# Side-chain preferences at a minibinder–aldolase interface

A tyrosine on a strand of the target, 2,4-dihydroxyhept-2-ene-1,7-dioic acid aldolase, offers a hydrogen bond amid a cluster of nonpolar side chains. The last residue of a 67-residue minibinder sits in this pocket, while the binder's second and third helices cover neighbouring helices and loops. All structures and outcomes here reflect how a predictive model sees the interface, and none comes from an experiment.

Target sequence: MLGIVFTSLIDMLEEKVSPEFADDVIMEAELENDGAYTAVGYYPFEEMQRLLGVLVEKTGKSANELLYDFGYYLFGKLATVHSDVLANTNGMLDMLMHLDGDIHVQVKKLYPDADLPRFKVLSRTDTAMRLQYYSERELYPLAEGLMDAAAAYYNCKLERETHQLDTPHTYEFSISLVS

Starting binder sequence: MFEALSKEEISRLSFEELLEYYLEFLRFVDEEARSGGEDSREIEREVREAFSDSNPYLIAFDMYQAL

Predicted starting complex, target first:
């Protein structure tokens, strides 16, 4: 998992709760690097699981709730979104098409040992998409938060359903634009 | 050493080159956040504006790497 995901989680805890709370979560997660992540470093997903486990214990929120809230926050923190620059008019569905494409090939070249997600666009219309998501991480609530924040960025209203498929670690997002 | 590209220069990049440039930019922001000042934030703002036409691919990349 890219280090910017970890630094964004730590930033969220500092902003939403306090620097002291973020330090407590890092300490209790027993991370080998003591939370010293670099944005472009690649780190084990197990470290994210430790942080989330501590957050469940300390907040009483479910992992799904925490992942959704983080996904919504994370979209706003990412370098391409956090600016005064206006969004391109390519639309929400055009952006999502890139998940089923060249990005996987490029990320695998950069991080050849990474456990990477797989996306497949099953169908698309002018206003709807069925998007398959496979990952052993099973981060579908994080994806839901990211998609809802992206829809706000594209100034569109998103209706979505998430369905777990019979294939292990596989989910389908049914997405409709309503505006 | 980070070299900021213009909007026109970014528009000529392949997706592979665009992604490599984006990762260099993220490294610059991360390093400057530890030691940088107001000048670094000005460069960051300028570069984010220059990405505007490449935004959908980079947004999808950002989502992909988190999942």
């Amino acid at each position: 998992m890219l280090g910017i995901v970890f630094t964004s989680l730590i930033d969220m805890l500092e902003e939403k709760v306090s620097p002291e709370f973020a330090d407590d979560v890092i300490m209790e997660a027993e991370l080998e690097n003591d939370g010293a992540y670099t944005a472009v470093g690649y780190y084990p997903f197990e470290e994210m699981q430790r942080l989330l486990g501590v957050l469940v214990e300390k907040t009483g929120k479910s992992a799904n709730e925490l992942l959704y809230d983080f996904g919504y926050y994370l979209f706003g923190k990412l370098a391409t979104v956090h600016s005064d620059v206006l969004a391109n008019t390519n639309g929400m569905l055009d952006m999502l098409m890139h998940l089923d494409g060249d990005i996987h090939v490029q990320v695998k070249k950069l991080y050849p040992d990474a456990d990477l997600p797989r996306f497949k666009v099953l169908s698309r219309t002018d206003t709807a998409m069925r998007l398959q998501y496979y990952s052993e991480r099973e981060l579908y609530p994080l994806a839901e938060g990211l998609m809802d924040a992206a829809a706000a960025y594209y100034n569109c209203k998103l209706e979505r359903e998430t369905h777990q498929l019979d294939t292990p670690h596989t989910y389908e997002f049914s997405i409709s634009l309503v505006s | 050493m980070f070299e900021a590209l213009s909007k026109e220069e970014i528009s000529r990049l392949s997706f592979e080159e665009l992604l490599e440039y984006y990762l260099e930019f993220l490294r610059f922001v991360d390093e400057e956040a530890r030691s940088g000042g107001e000048d670094s934030r000005e460069i960051e703002r300028e570069v984010r504006e220059a990405f505007s036409d490449s935004n959908p691919y980079l947004i999808a990349f950002d989502m992909y790497q988190a999942l």

Each step alters the working design, meaning the best design so far. Substitutions are always in the binder, and target residues are marked as such.

## Helix 2 and the target loops

Step 1 introduces V29R and D30E in helix 2. V29 has no stable partner, while D30 lies against target A39 and hydrogen-bonds to its backbone. The predicted outcome for engagement of the target is an improvement, and both substitutions are kept. R29 hydrogen-bonds to target T80 and rests on V81, and E30 retains the backbone bond while also reaching target T38. The longer side chains probably reach these loops more easily, although their contributions cannot be separated.

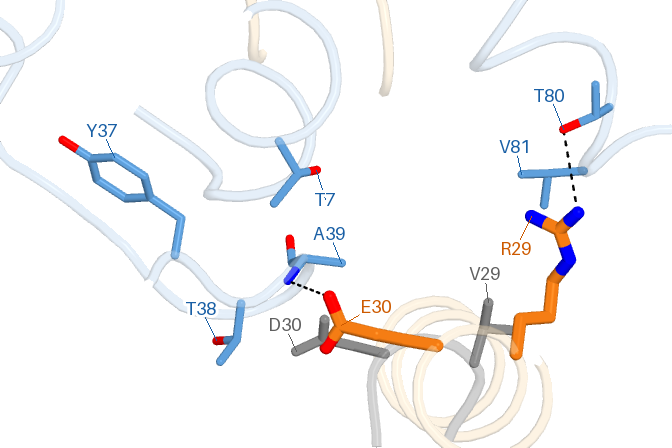
D30E and V29R near target T38, A39, T80 and V81, with old side chains in gray, new ones in orange and target residues in blue. Only one of the repeated predictions is pictured each time, with dashes for its possible hydrogen bonds; only those that persist from model to model count as bonds in the text.

Step 2 combines R27K with the reversion E30D. R27 contacts target V40, and E30 contacts target T38 and A39. The binder is expected to grip the target about as tightly as the working design, which stays in place. K27 still meets target V40, and D30 loses target T38 but keeps the backbone bond. Conserving both charges and most contacts appears sufficient.

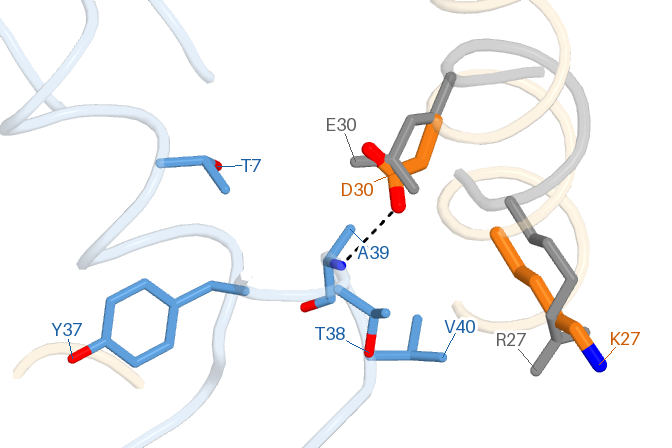
E30D and R27K beside target T38, A39 and V40.

## The target helix around I103 and the H82 loop

Step 3 makes E16Q in helix 2, with F61E and Y64F in helix 3. E16 only grazes target Q106 and K109, whereas both aromatic rings cover target I103 and V107. Y64 also contacts target L116 and F119 and hydrogen-bonds to H104 and the P117 backbone. In the model, the variant greatly underperforms the working design and is dropped. It has no reliable placement, but a charge on a nonpolar patch and the missing tyrosine hydroxyl are both plausible causes.

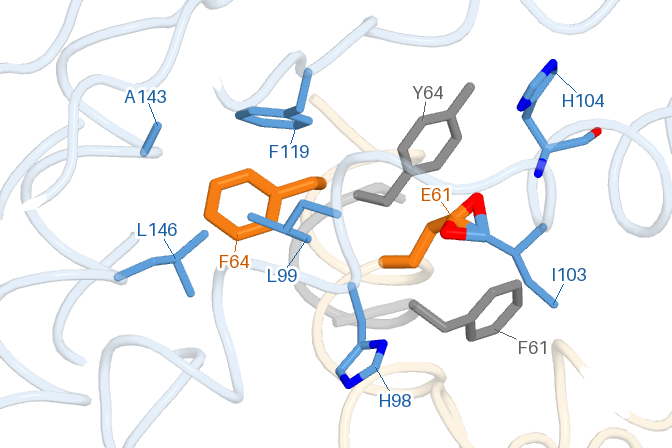
Y64F and F61E with target L99, I103, H104 and F119.

Step 4 makes E16L and L26M in helix 2, and N55S in helix 3. E16 is barely engaged, L26 contacts target V81, and N55 hydrogen-bonds to target H82. The substitutions enhance predicted affinity, and all three are carried forward. L16 lies against target K109 and L110, M26 skims target I4 and V40, and S55 preserves the histidine bond. Binder L19 also gains contact with target L110, so better nonpolar packing there may contribute.

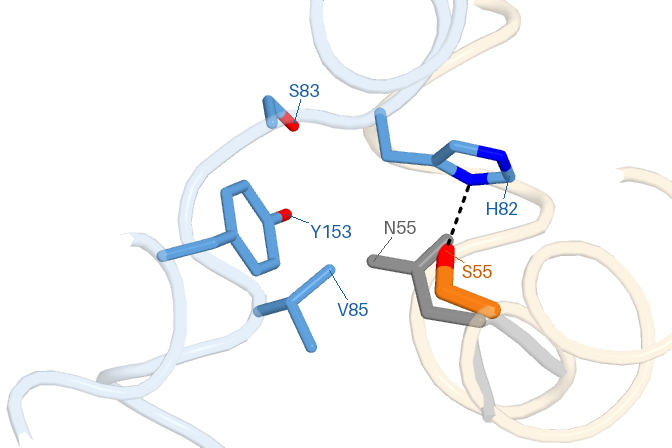
N55S beside target H82, S83, V85 and Y153.

Step 5 places R48V, L58Y and I59K in helix 3. All three original residues touch target H82, with R48 also meeting target V81 and I59 meeting target F75 and M95. The binder shows a large loss in computed affinity, and the set is discarded. No dependable bound arrangement emerges. Burying a lysine among nonpolar groups is a likely cost, though the other changes could also disturb the loop contacts.

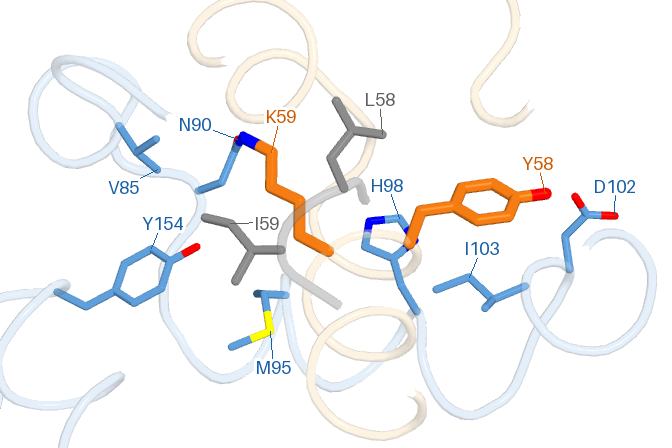
I59K and L58Y laid onto the earlier design's pose, with target V85, M95, H98 and I103.

Step 6 pairs E30R with S55L. E30 hydrogen-bonds to the target A39 backbone, and S55 to target H82. With these installed, the design is predicted to be a far inferior binder and is not retained. Its position on the target is uncertain. Reversing one charge and replacing a small hydroxyl side chain with leucine may remove polar anchors on two separate loops.

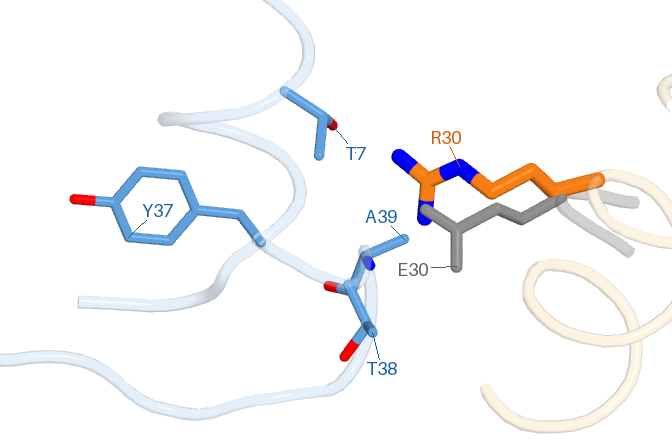
E30R laid onto the earlier design's pose, near target T7, Y37, T38 and A39.

## The surfaces around target V81, V40 and L2

Step 7 makes Y22S and R27A in helix 2. Y22 covers target V81 and H82 and hydrogen-bonds to the latter, while R27 rests on target V40. The modelled outcome for engagement is a large loss, so the working design stands. A27 still meets target V40, but S22 scarcely reaches target H82, and binder S55 loses its packing there. This suggests that the tyrosine supports the loop contact, although its effect is not isolated.

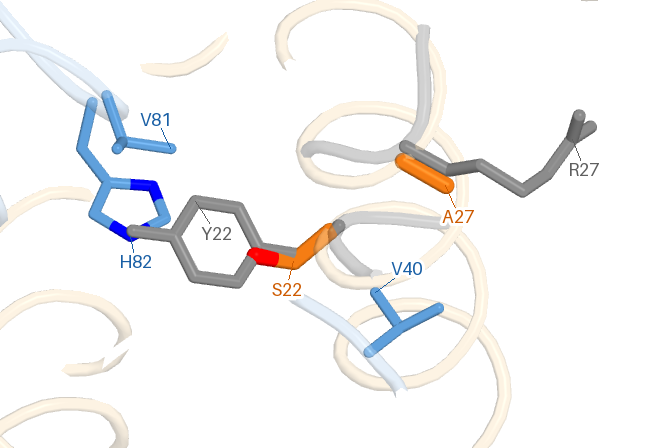
Y22S and R27A with target V40, V81 and H82.

Step 8 combines the reversion R29V with Q65N in helix 3. R29 engages target T80 and V81, and Q65 touches target L2 and V107. The predicted grip is about as tight as that of the working design, and neither change is adopted. V29 has no persistent contact, N65 keeps only target L2, and binder F61 gains target L110. The arginine's hydrogen bond seems dispensable in this setting.

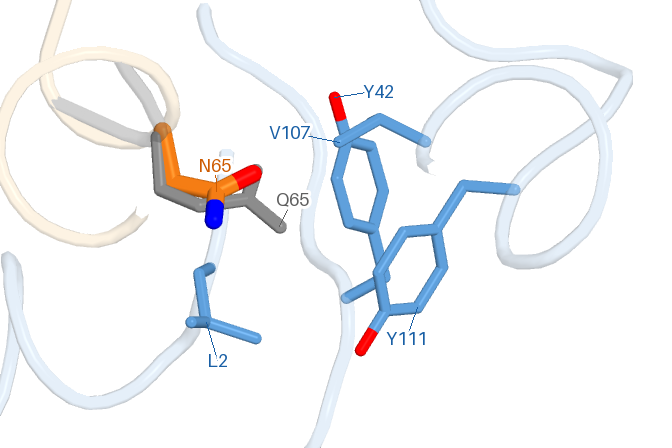
Q65N among target L2, Y42, V107 and Y111.

Step 9 introduces L23E and F25G in helix 2. L23 sits against target L2 and V40, and F25 against target V81. The variant is computed to fall far below the working design and is set aside. The model cannot place it with confidence. Glutamate probably suits the nonpolar surface poorly, while glycine removes a ring and may destabilize the helix.

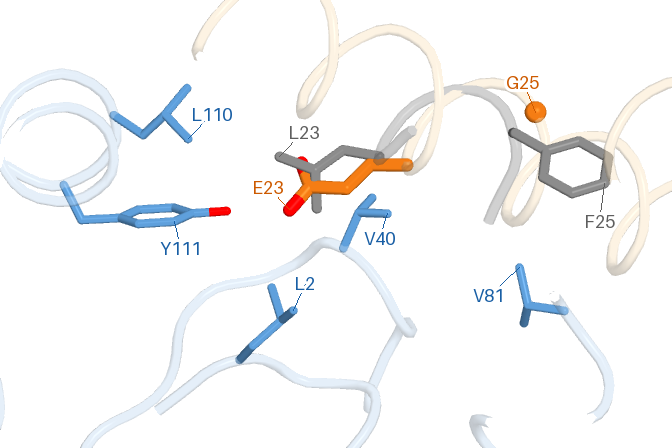
L23E and F25G laid onto the earlier design's pose, with target L2, V40 and V81.

Step 10 makes L23Q together with D62E in helix 3. L23 bridges target L2 and V40, while D62 contacts target L78 and hydrogen-bonds to H82. The pair sharply reduces predicted affinity and is not kept. Q23 hydrogen-bonds to target Y111, and E62 trades the histidine bond for bonds to target A79 and T80. These apparently fail to replace the original contacts, perhaps because polar groups must shed water to form them.

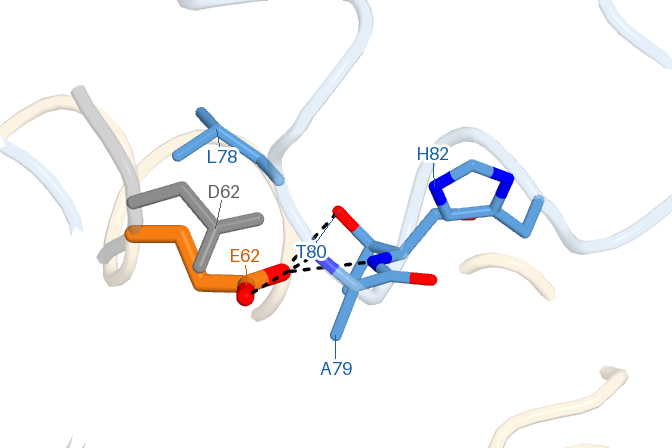
D62E beside target L78, A79, T80 and H82.

## The Y133 pocket and the surfaces beneath helix 3

Step 11 combines L23I, F25I and L67H. L23 contacts target L2 and V40, and F25 contacts target V81. The terminal L67 nestles among target F119, Y133, L139, L142, A143 and L146, its backbone hydrogen-bonded to target Y133 and S135. The binder shows a large loss in expected affinity, and the changes are dropped. No trustworthy placement results. Histidine may be too polar for the pocket, and the β-branched isoleucines may fit helix 2 less well.

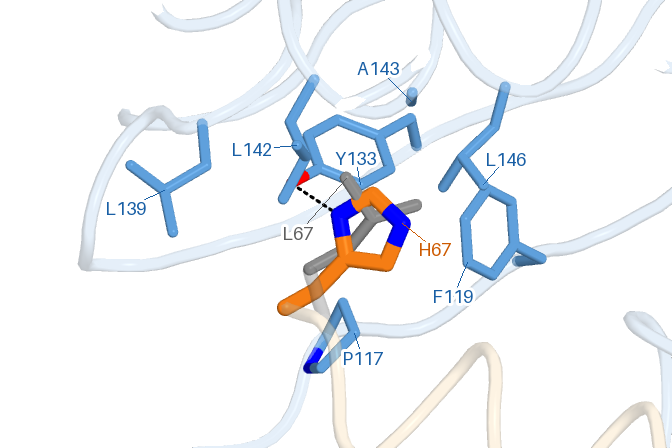
L67H among target F119, Y133, L139, L142 and L146.

Step 12 pairs L16A with D62W. L16 contacts target K109 and L110, and D62 engages target L78 and H82. The result is modelled as an inferior binder and is not carried forward. A16 keeps only target L110. W62 spreads over target I4, L74 and L78 and bonds to the L74 backbone, but binder L19, Y22 and L23 each lose a contact. The bulky ring, the shortened residue 16 or both may unsettle helix 2.

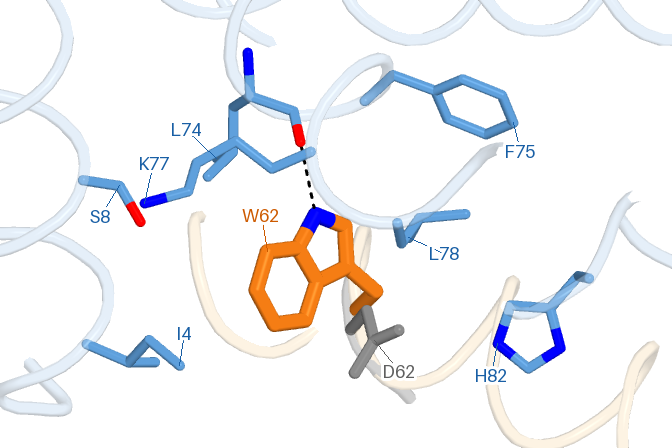
D62W with target I4, L74, L78 and H82.

Step 13 makes M26I and A60S. M26 lightly brushes target I4 and V40, while A60 in helix 3 fits against target M95, H98 and L99. The predicted outcome for engagement is a large loss, leaving the working design unchanged. I26 meets target V40, and S60 exchanges its packing for a bond to the target M95 backbone. Binder Y22 and R29 lose target V81, and binder L23 loses target L2. A hydroxyl in a tight, largely nonpolar site could be responsible, as could branching at position 26.

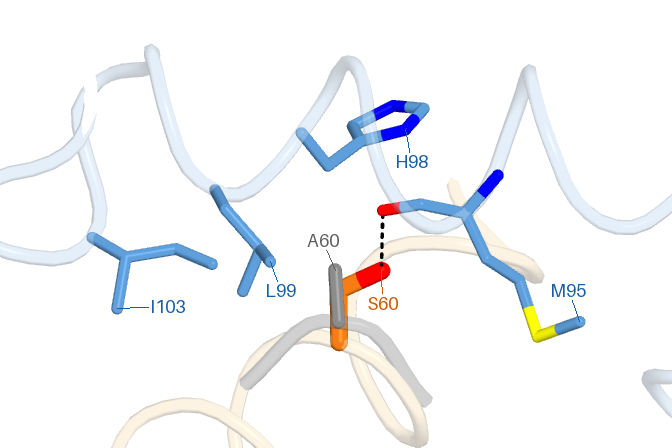
A60S against target M95, H98, L99 and I103.

Step 14 combines E20I in helix 2 with D62M. E20 makes only glancing contact with target L110, and D62 engages target L78 and H82. The binder is expected to grip far more loosely than the working design, and the pair is discarded. I20 hardly reaches target V40, while M62 contacts target L2, I4 and L78. Binder L19 loses target Q106 and L110, and binder Y22 loses its bond to target H82, suggesting a less well seated helix 2.

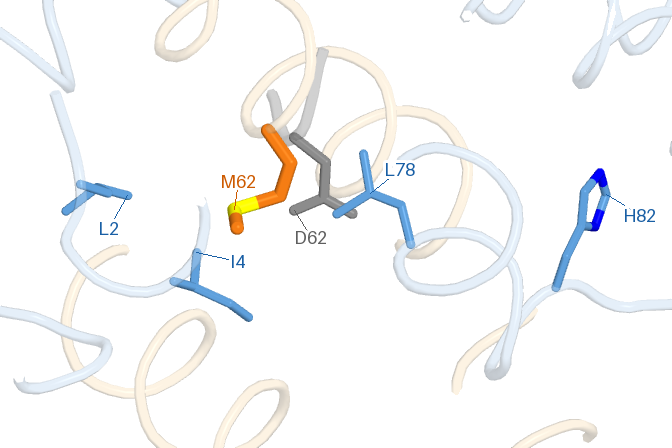
D62M with target L2, I4, L78 and H82.

Step 15 again makes D62M, now with S52Q in helix 3. S52 has no lasting contact, and D62 meets target L78 and H82. In the prediction, the variant matches the working design, which is retained. Q52 reaches target V85, and M62 contacts the same residues as in step 14. Methionine can thus be tolerated, which points to E20I in the earlier loss, unless S52Q compensates here.

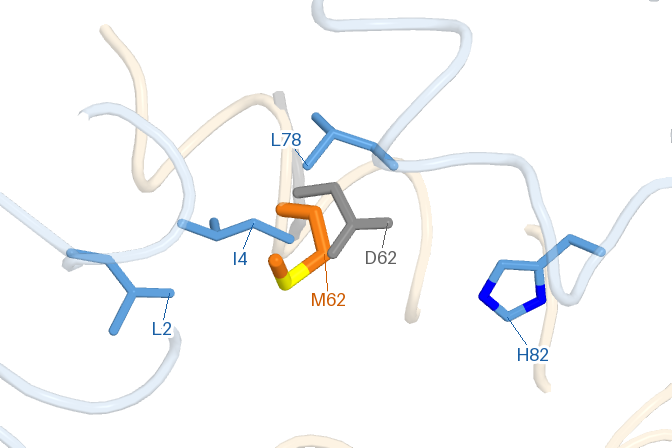
D62M near target L2, I4, L78 and H82.

Step 16 introduces Y22T, R48M and L67Y. Y22 and R48 both lie on target V81 and H82, and L67 fills the pocket beside target Y133. The substitutions greatly reduce computed affinity and are not adopted. The bound arrangement is unresolved. Tyrosine may be too large or polar for the pocket, and the other changes may weaken the hold on the loop.

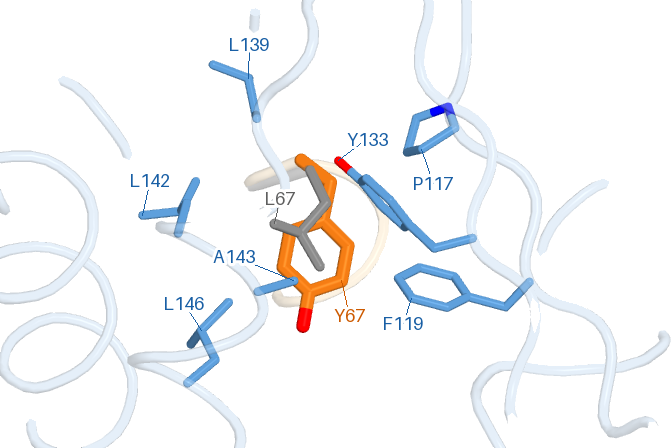
L67Y among target F119, Y133, L139, L142 and L146.

## Helix 3 against target L78 to H82

Step 17 makes S55G, D62E and Q65N. S55 and D62 both hydrogen-bond to target H82, D62 also touches target L78, and Q65 contacts target L2 and V107. The binder shows a loss in predicted affinity, so the working design stands. G55 only skims target H82 and V85, E62 keeps just target L78, and N65 just target L2. Losing both histidine bonds is a plausible cause, along with added flexibility from glycine.

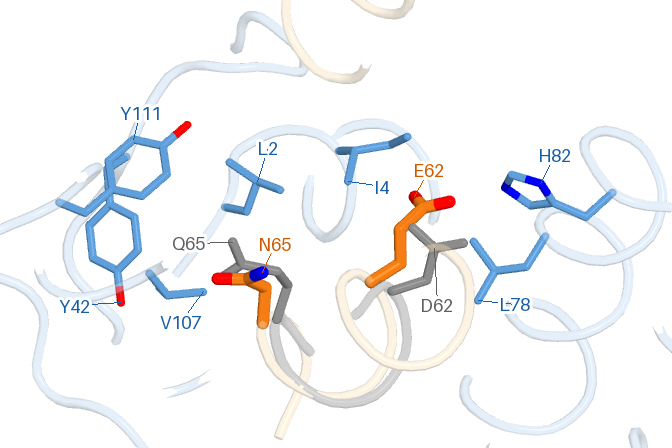
Q65N and D62E with target L2, L78, H82 and V107.

Step 18 pairs R48K with D62G. R48 rests on target V81 and H82, and D62 contacts target L78 and bonds to H82. With these installed, the design is predicted to be a superior binder, and both are kept. K48 preserves the packing and adds a hydrogen bond to the target T80 backbone, while G62 barely reaches target L78. The new bond, or relief from burying a carboxylate, may outweigh the lost histidine bond, but neither substitution is tested alone.

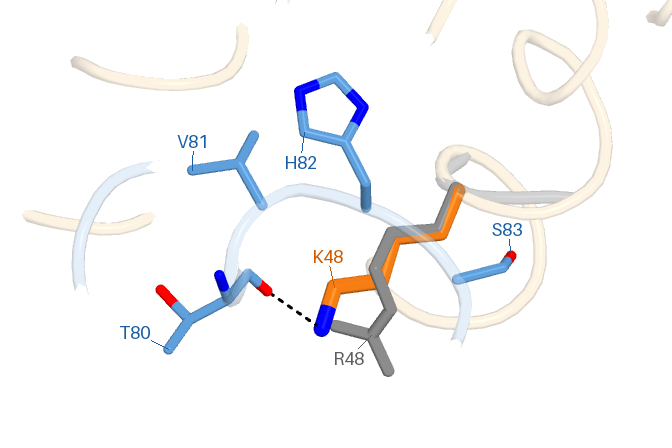
R48K beside target T80, V81, H82 and S83.

## The whole interface

The best design overall comes from step 18 and carries E16L, L26M, V29R, D30E, R48K, N55S and D62G. It is predicted to bind far better than the starting design, with a confidently modelled interface.

Final binder sequence: MFEALSKEEISRLSFLELLEYYLEFMRFREEEARSGGEDSREIEREVKEAFSDSSPYLIAFGMYQAL

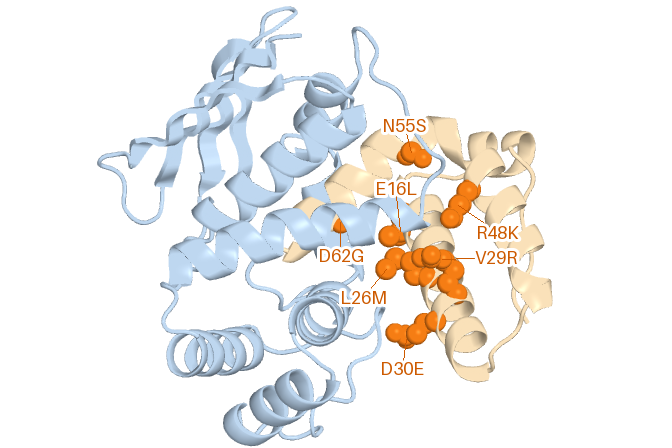
The final complex, with the target in pale blue, the binder in pale orange and side chains that differ from the start as orange spheres.

The predictions favor a largely nonpolar core on helix 3, although every preference is inferred from combined substitutions. Binder L67 fills the pocket at target Y133, binder F61 and Y64 cover target I103 and V107 with the tyrosine adding hydrogen bonds, and binder I59 and the small A60 fit against target M95. On helix 2, they favor leucines at 16 and 23 and aromatic rings at 22 and 25.

At the target loops, the favored residues combine packing with hydrogen bonds: binder Y22 and a small polar residue at 55 for target H82, an acidic residue at 30 for the target A39 backbone, and lysine at 48 for the target T80 backbone, paired with glycine at 62. Binder positions 29 and 65 appear more permissive. The predictions disfavor putting charged or polar groups in place of nonpolar ones at 23, 59, 60, 61 and 67, removing the aromatic rings, and adding contacts at 62 when helix 2 loses its own.